# Shaping an antibody interface against S100-B

A phenylalanine at the end of the last helix of Anatidae protein S100-B marks the meeting of two surfaces: a hydrophobic patch and an acidic C-terminal tail. The starting antibody Fv reaches this ring with both chains, its light chain covering the patch and its heavy chain following the tail. All structures and changes in binding described here are computed, and none has been measured.

Target sequence: MSELEKAMIAVIDAFHQYSGKEGDKHKLKKSELKELINNELTHFLGEIKDQETVDKVMEALDSNGDAECDFQEFVAFIAMVTAACHEFFEHE

Starting design: VH: EVKLQESGPGLVAPSQSLSITCTVSGFSPTVGKINWVRQPPGKGLEWLGMIRSDGSTDYNSALKSRLSISKDNSKSQVFLKMNSLQTDDTARYYCARLSISRGGIVHEYWGQGTSVTVSS VL: DIELTQSPASLAVSLGQRATISCRASKSLDPLSTLGMFWYQQKPGQPPKLLIYLRAMRVSGVPDRFWGSGSGTDFTLNIHPVEEEDAATYYCQHRPKSSITFGAGTKLEIK

Folding the sequences together gives this model.
């Protein structure tokens, strides 16, 4: 399995580790998204402590307006973070 | 190995123009993103501007009217020009490049800087 | 453009203790904007050296006694335990898409 394939499986695993703790296990609620970010993306995004920031992040991800984040929306979020990181560097 | 080296005039009279060249070695045929930073003696760092691989530029808003950054990919050189120099433009001028290599290893390369004194 | 206010301007810390250097942004940064927070060390007669990129990632070779943290308006560089070679000036920097801003610097002295 390539490093890229391992990374894609890691994204899938992270989503499912946190989804479904409260209700629909195929989606992330605000509390589950907050927990995911704080445990898995801490170095990049910092710890989210306040509800207002959680609300803003969910609003940006929730394309269908149901106040939850499905896997496709989660992948789009990961892509946004990865693209933001990539913008700083020149590759050798 | 990646190296950056600045070369400049050393001493410049007030109201004249400054030209500094950053020579970049150890990279492919296009010069990537380069930032210019200056530091007055005993003071902090001030970003001046940047040029990207595609030739687009951005400048410190307070200095924008006096600055021009350009490059020559064939010579692997980036040029900083600054007009209407005053004594408070006296500083060490640096070029820098933030790079990432295979394996996600991050390096930022800086030249040693070139000292510019603006004096009558 | 965002202004960065570093505090304190200078700091004297005993060997083995913690140094905490603060950088305050003039407006709150959303989580993606916090990726633009970088930290530098500069010793006399040398160019700046990048320590921390993307808010909290250490450059290869930087000891883990250095770490960055923070969000919103308040960001810190921490050094623990402080060692003799850490005497330097430290700068925070924010890199939004089209500009770069440095803080004014914090001088760390070992007492």

Residues are numbered sequentially along each chain, not by an antibody convention, making this phenylalanine target Phe88. Each step mutates the working design, the best so far, and is compared with it.

## Light-chain Pro31Leu/Leu35Ile

In CDR-L1, Pro31 touches target Leu45 and Thr53, while Leu35 lies against target Phe44 and Cys85. The double mutant is predicted to bind more tightly and becomes the working design. Leu31 exchanges target Thr53 for Ile48, and Ile35 adds target Leu45. Fuller hydrophobic coverage probably helps, although neither mutation can be credited alone.

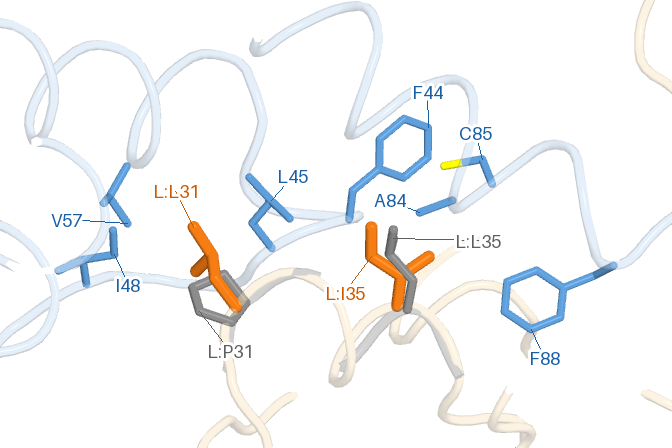
Light-chain Pro31Leu/Leu35Ile, with old side chains gray, new ones orange, and target residues, including Phe44, Leu45 and Ile48, blue. Each close-up shows one of several predicted models, with close polar atoms joined by dashes; the text goes by what most predictions agree on, which may be fewer bonds.

## Heavy-chain Phe27Ile/Ser101Ala

Phe27 in CDR-H1 and Ser101 in CDR-H3 both touch target Glu92. Predicted binding is essentially unchanged, and the pair is not kept. Ala101 retains the contact and Ile27 loses it, suggesting that neither the ring nor the hydroxyl contributes much.

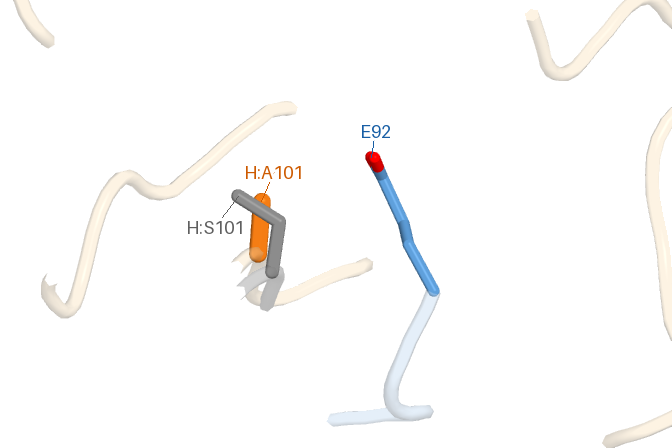
Heavy-chain Ser101Ala beside target Glu92.

## Light-chain Tyr53Trp/Leu54Trp

Framework Tyr53 meets target Phe89, and Leu54 in CDR-L2 sits among target Phe44, Cys85, Phe88 and Phe89. The predicted effect is strongly negative, and the pair is dropped. The complex cannot be modelled reliably, perhaps because two indole rings overfill a closely fitted region.

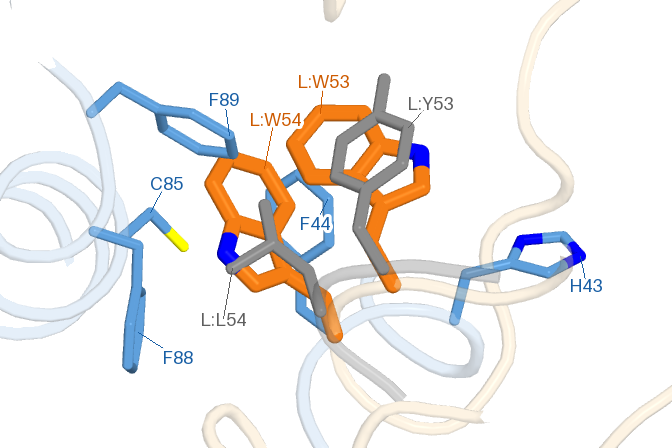
Light-chain Tyr53Trp/Leu54Trp with target Phe44, Cys85, Phe88 and Phe89.

## Light-chain Leu31Arg/Thr34Ile

Within CDR-L1, Leu31 contacts target Leu45 and Ile48, while Thr34 only grazes target Phe44 and Leu45. This variant is predicted to bind more weakly and is set aside. Ile34 touches target Leu45 and Arg31 hydrogen-bonds to its backbone, but the leucine's packing disappears. A charged group may be a poor substitute on this nonpolar surface.

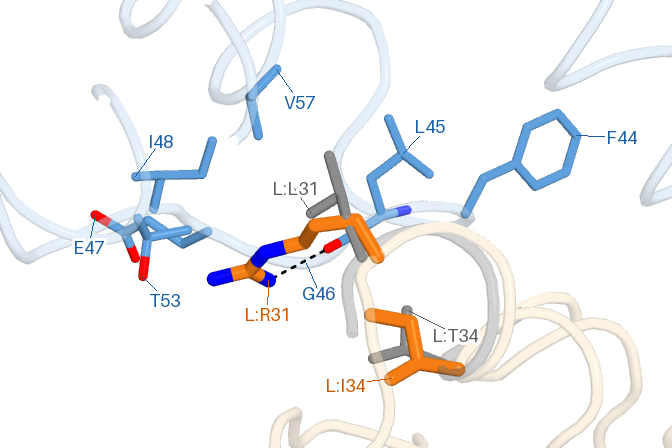
Light-chain Leu31Arg/Thr34Ile near target Phe44, Leu45 and Ile48.

## Heavy-chain Gly32Lys/light-chain Lys97Ile

Gly32 in CDR-H1 scarcely reaches target Glu90, and Lys97 in CDR-L3 rests against target Glu87. Predicted binding is weaker, so neither mutation stays. Lys32 reaches Glu90, but Ile97 largely leaves Glu87, and heavy-chain Lys33 loses its hydrogen bonds to both glutamates. These polar losses plausibly outweigh the gains.

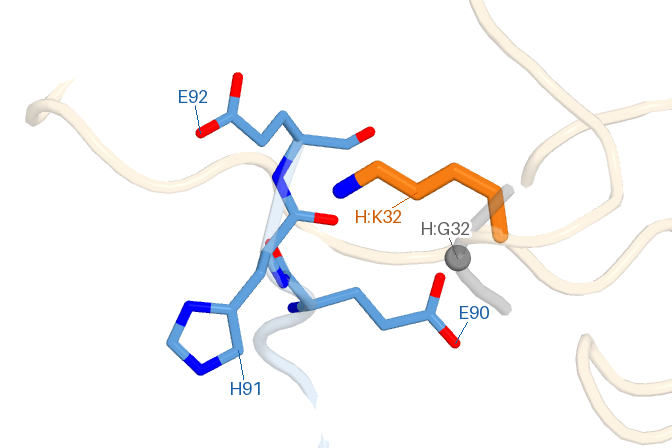
Heavy-chain Gly32Lys with target Glu90, His91 and Glu92.

## Light-chain Arg55Ile

Arg55 in CDR-L2 hydrogen-bonds to the backbone of target Thr42 and His43 and lies along target Leu45 and Gly46. With isoleucine, predicted binding is far weaker, and arginine stays. No dependable binding geometry emerges. The likely cause is that an aliphatic side chain cannot donate hydrogen bonds to the carbonyls at this helix end.

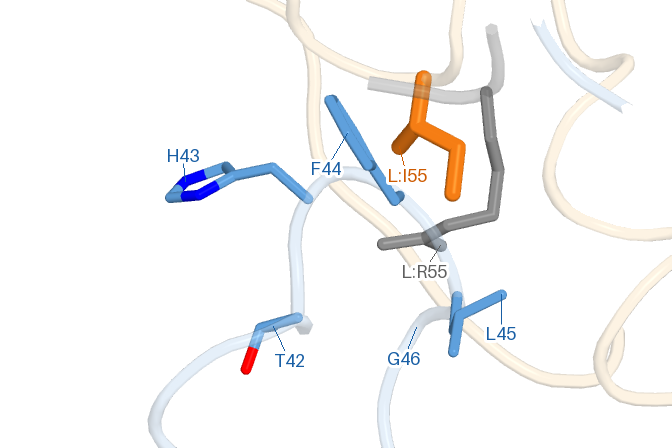
Light-chain Arg55Ile beside target Thr42 through Gly46.

## Light-chain Arg55Thr/Lys97Ala

This step replaces the same backbone-binding arginine together with the lysine that touches target Glu87. The variant is predicted to bind much more weakly and is discarded. Its placement is too uncertain to assign contacts. Threonine is probably too short to stand in for arginine, though removing the lysine may also matter.

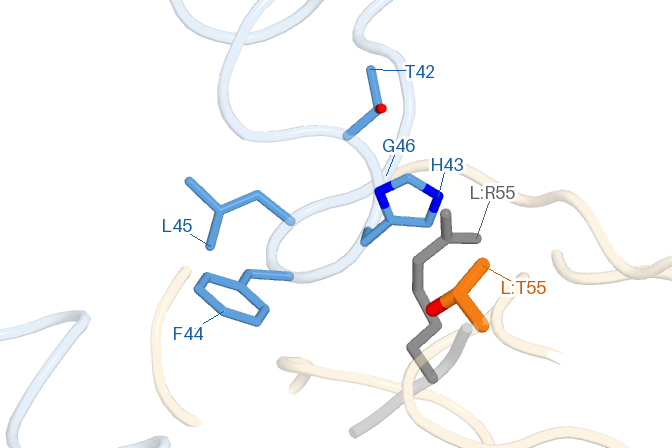
Light-chain Arg55Thr beside target Thr42 through Gly46.

## Light-chain Arg55Ala

Alanine removes most of the side chain that bonds to target Thr42 and His43. The predicted effect is negative, leaving the working design unchanged. Ala55 merely brushes target His43 and Phe44. New hydrogen bonds from light-chain Ala56 and Ser71 to the target backbone apparently cannot replace the arginine's interactions.

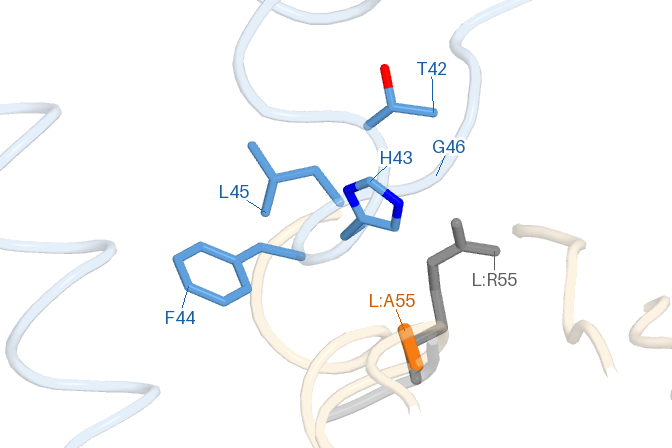
Light-chain Arg55Ala beside target Thr42 through Gly46.

## Heavy-chain Ser99Gly/light-chain Gly36Asn

Ser99 in CDR-H3 contacts target Glu92, while Gly36 in CDR-L1 lies at the edge of target Phe88. Predicted binding weakens, and both are left as they were. Gly99 makes a backbone hydrogen bond with target Glu90, Asn36 skims target Ala84, and heavy-chain Leu98 loses target Phe88. A looser heavy-chain loop or crowding by the asparagine could be responsible.

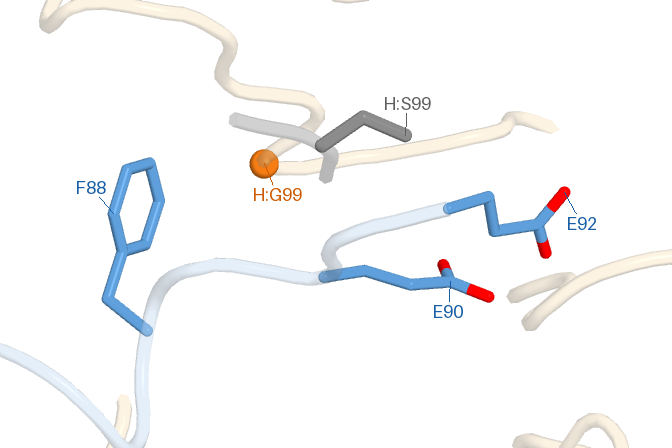
Heavy-chain Ser99Gly with target Phe88, Glu90 and Glu92.

## Heavy-chain Ile100Leu/light-chain Thr34Asn

Ile100 in CDR-H3 touches target Phe89 and pairs its backbone with target Glu90 and Glu92; Thr34 has only marginal contact with target Phe44 and Leu45. The predicted effect is positive, and both mutations enter the working design. Leu100 adds target His91, Asn34 hydrogen-bonds to the backbone of target Leu45, and light-chain Leu31 reaches target Val57. The amide may anchor CDR-L1, but its contribution is not isolated.

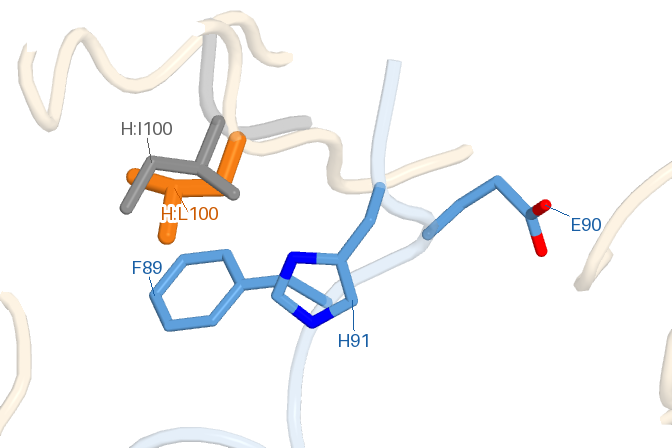
Heavy-chain Ile100Leu with target Phe89, Glu90 and His91.

## Light-chain Leu32Trp/Lys97Tyr

Leu32 in CDR-L1 meets target Met80 and Val81, and Lys97 meets target Glu87. The mutant is predicted to bind more weakly and is not retained. Trp32 additionally reaches target Phe77, but Tyr97 hardly engages Glu87. Heavy-chain Lys33 loses its hydrogen bonds and heavy-chain Leu98 leaves target Phe88, suggesting that the added bulk disturbs the wider fit.

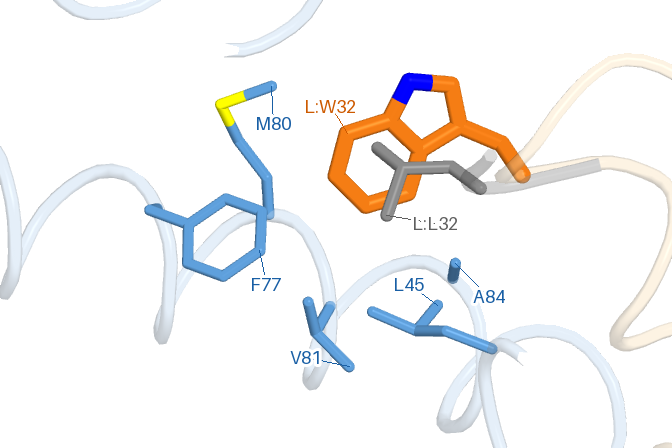
Light-chain Leu32Trp near target Phe77, Met80 and Val81.

## Heavy-chain Ser53Lys

Ser53 in CDR-H2 hydrogen-bonds to target Glu90. The predicted effect is neutral, so serine remains. Lysine makes only glancing contact with the glutamate despite their opposite charges, and the original bond appears dispensable.

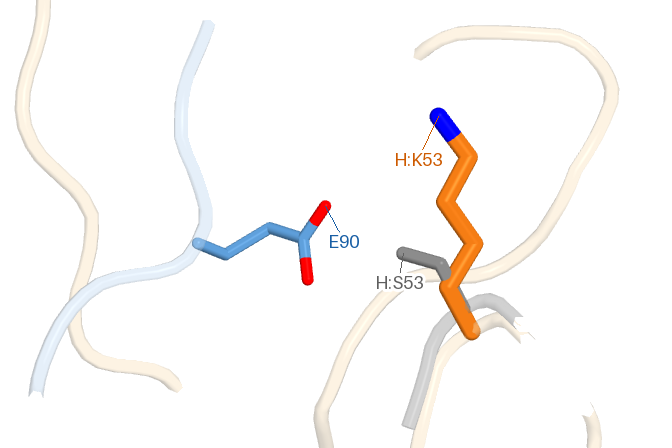
Heavy-chain Ser53Lys beside target Glu90.

## Heavy-chain Ser99Thr/light-chain Ile35Leu

Ser99 now hydrogen-bonds to target Glu92, while Ile35 contacts target Phe44, Leu45 and Cys85. Predicted binding is weaker, and the pair is dropped. Thr99 preserves the serine's contacts, whereas Leu35 loses target Leu45 and nearby light-chain packing thins. This points toward side-chain branching at position 35, without excluding an effect of threonine.

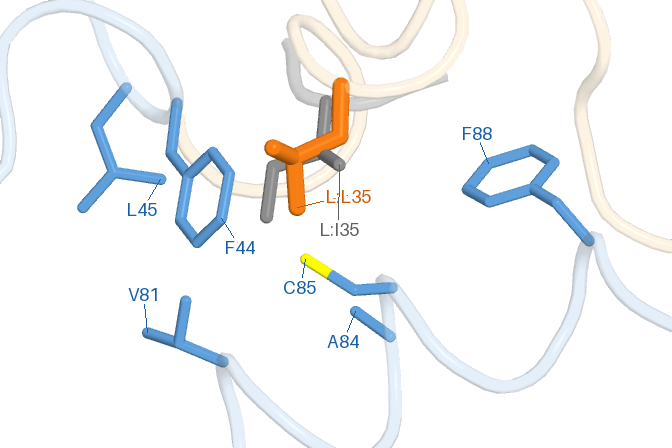
Light-chain Ile35Leu among target Phe44, Leu45 and Cys85.

## Heavy-chain Leu100Ile/His107Lys

In CDR-H3, Leu100 runs along target Phe89 through Glu92, and His107 only approaches Glu92. Predicted binding stays about the same, as does the working design. Ile100 reproduces the leucine's contacts, while Lys107 makes no lasting ones. Either isomer seems adequate, which hints that light-chain Asn34 mattered more in the earlier pairing.

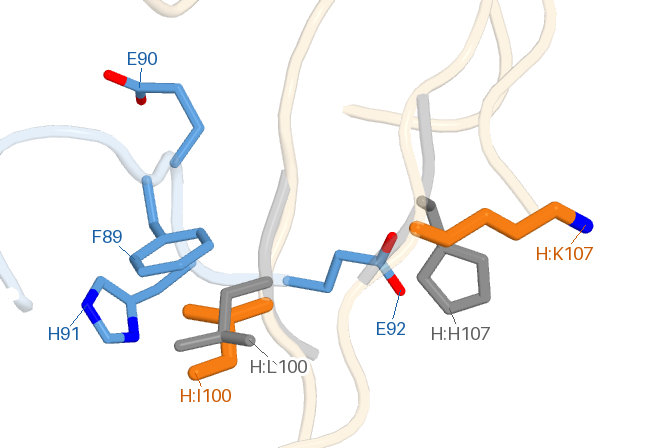
Heavy-chain Leu100Ile/His107Lys along target Phe89 through Glu92.

## Light-chain Ile35Val/Gly36Thr

Ile35 spans target Phe44, Leu45 and Cys85, and Gly36 grazes target Phe88. The predicted effect is negative, and neither mutation is kept. Thr36 gains firmer contact with Phe88, but Val35 trades target Leu45 for Ala84. Valine may be too short, or the loop may need glycine's conformational freedom.

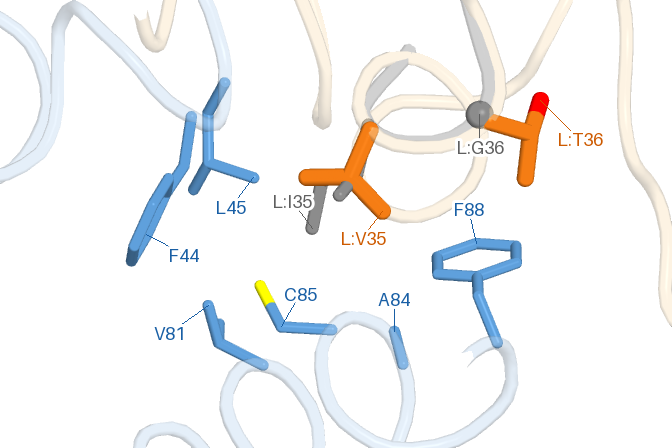
Light-chain Ile35Val/Gly36Thr with target Phe44, Leu45, Ala84 and Phe88.

## Light-chain Pro96Asp

Pro96 in CDR-L3 has no persistent contact with the target. With aspartate, predicted binding is stronger, and the mutation is carried forward. Asp96 also stays clear of the target, although heavy-chain Arg97 gains a salt bridge to target Glu92. Local contacts do not explain the result, which may be indirect.

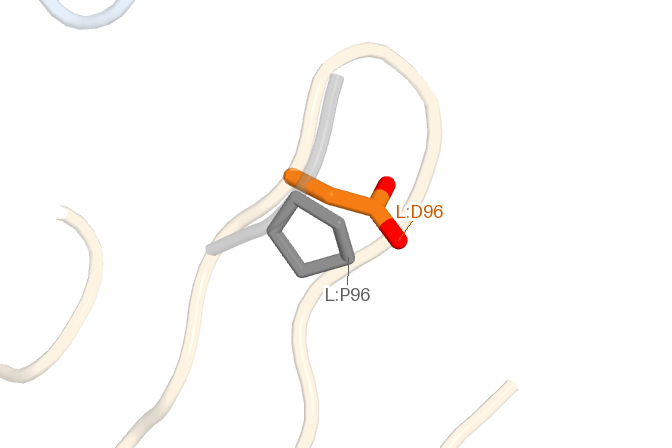
Light-chain Pro96Asp, with no target residue near enough to draw.

## Light-chain Ile35Met

An unbranched side chain replaces the isoleucine lying against target Phe44, Leu45 and Cys85. Predicted binding is comparable, and isoleucine is retained. Met35 keeps target Phe44 and Leu45 and exchanges Cys85 for Val81 and Phe88. Unlike leucine and valine it still reaches Leu45, which may explain why it is tolerated.

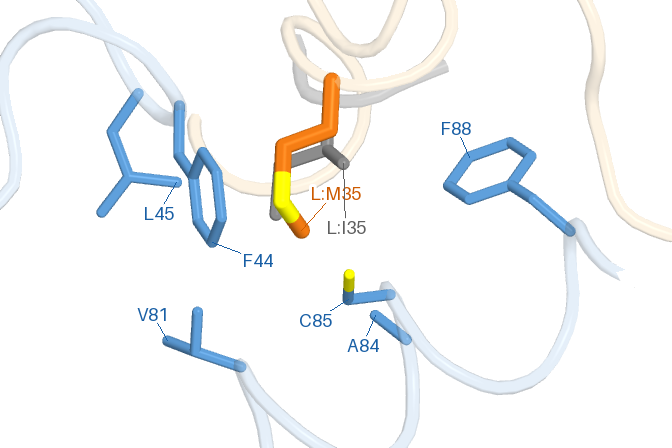
Light-chain Ile35Met among target Phe44, Leu45, Val81 and Phe88.

## The resulting design and the preferences of the site

The best design combines light-chain Pro31Leu/Thr34Asn/Leu35Ile/Pro96Asp with heavy-chain Ile100Leu. It is predicted to bind far more tightly than the start, with moderate confidence in the modelled interface.

Final design: VH: EVKLQESGPGLVAPSQSLSITCTVSGFSPTVGKINWVRQPPGKGLEWLGMIRSDGSTDYNSALKSRLSISKDNSKSQVFLKMNSLQTDDTARYYCARLSLSRGGIVHEYWGQGTSVTVSS VL: DIELTQSPASLAVSLGQRATISCRASKSLDLLSNIGMFWYQQKPGQPPKLLIYLRAMRVSGVPDRFWGSGSGTDFTLNIHPVEEEDAATYYCQHRDKSSITFGAGTKLEIK

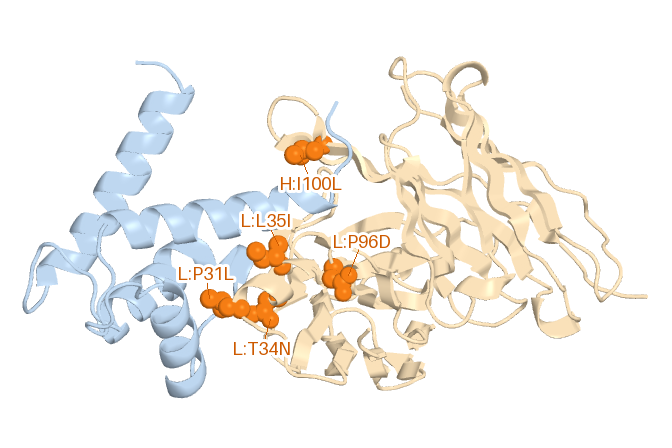
The final complex, with the target pale blue, the binder pale orange and side chains that differ from the start as orange spheres.

On the hydrophobic patch, the predictions favor aliphatic side chains of moderate size: light-chain Leu31 against target Leu45, Ile48 and Val57, isoleucine or methionine at light-chain position 35, and light-chain Leu54 among the target's phenylalanines. The adjacent target backbone suits hydrogen-bond donors, most clearly light-chain Arg55 and probably light-chain Asn34. Away from direct contact, aspartate is favored over proline at light-chain position 96.

Along the acidic tail, the models favor backbone pairing through heavy-chain positions 98 and 100, with leucine at the first and leucine or isoleucine at the second covering target Phe89. Heavy-chain Lys33, Arg97 and Ser99 supply polar partners. The predictions argue against replacing light-chain Arg55 and, less certainly because the mutations came in pairs, against tryptophans in the patch, a charge at light-chain position 31, or larger residues at light-chain position 36.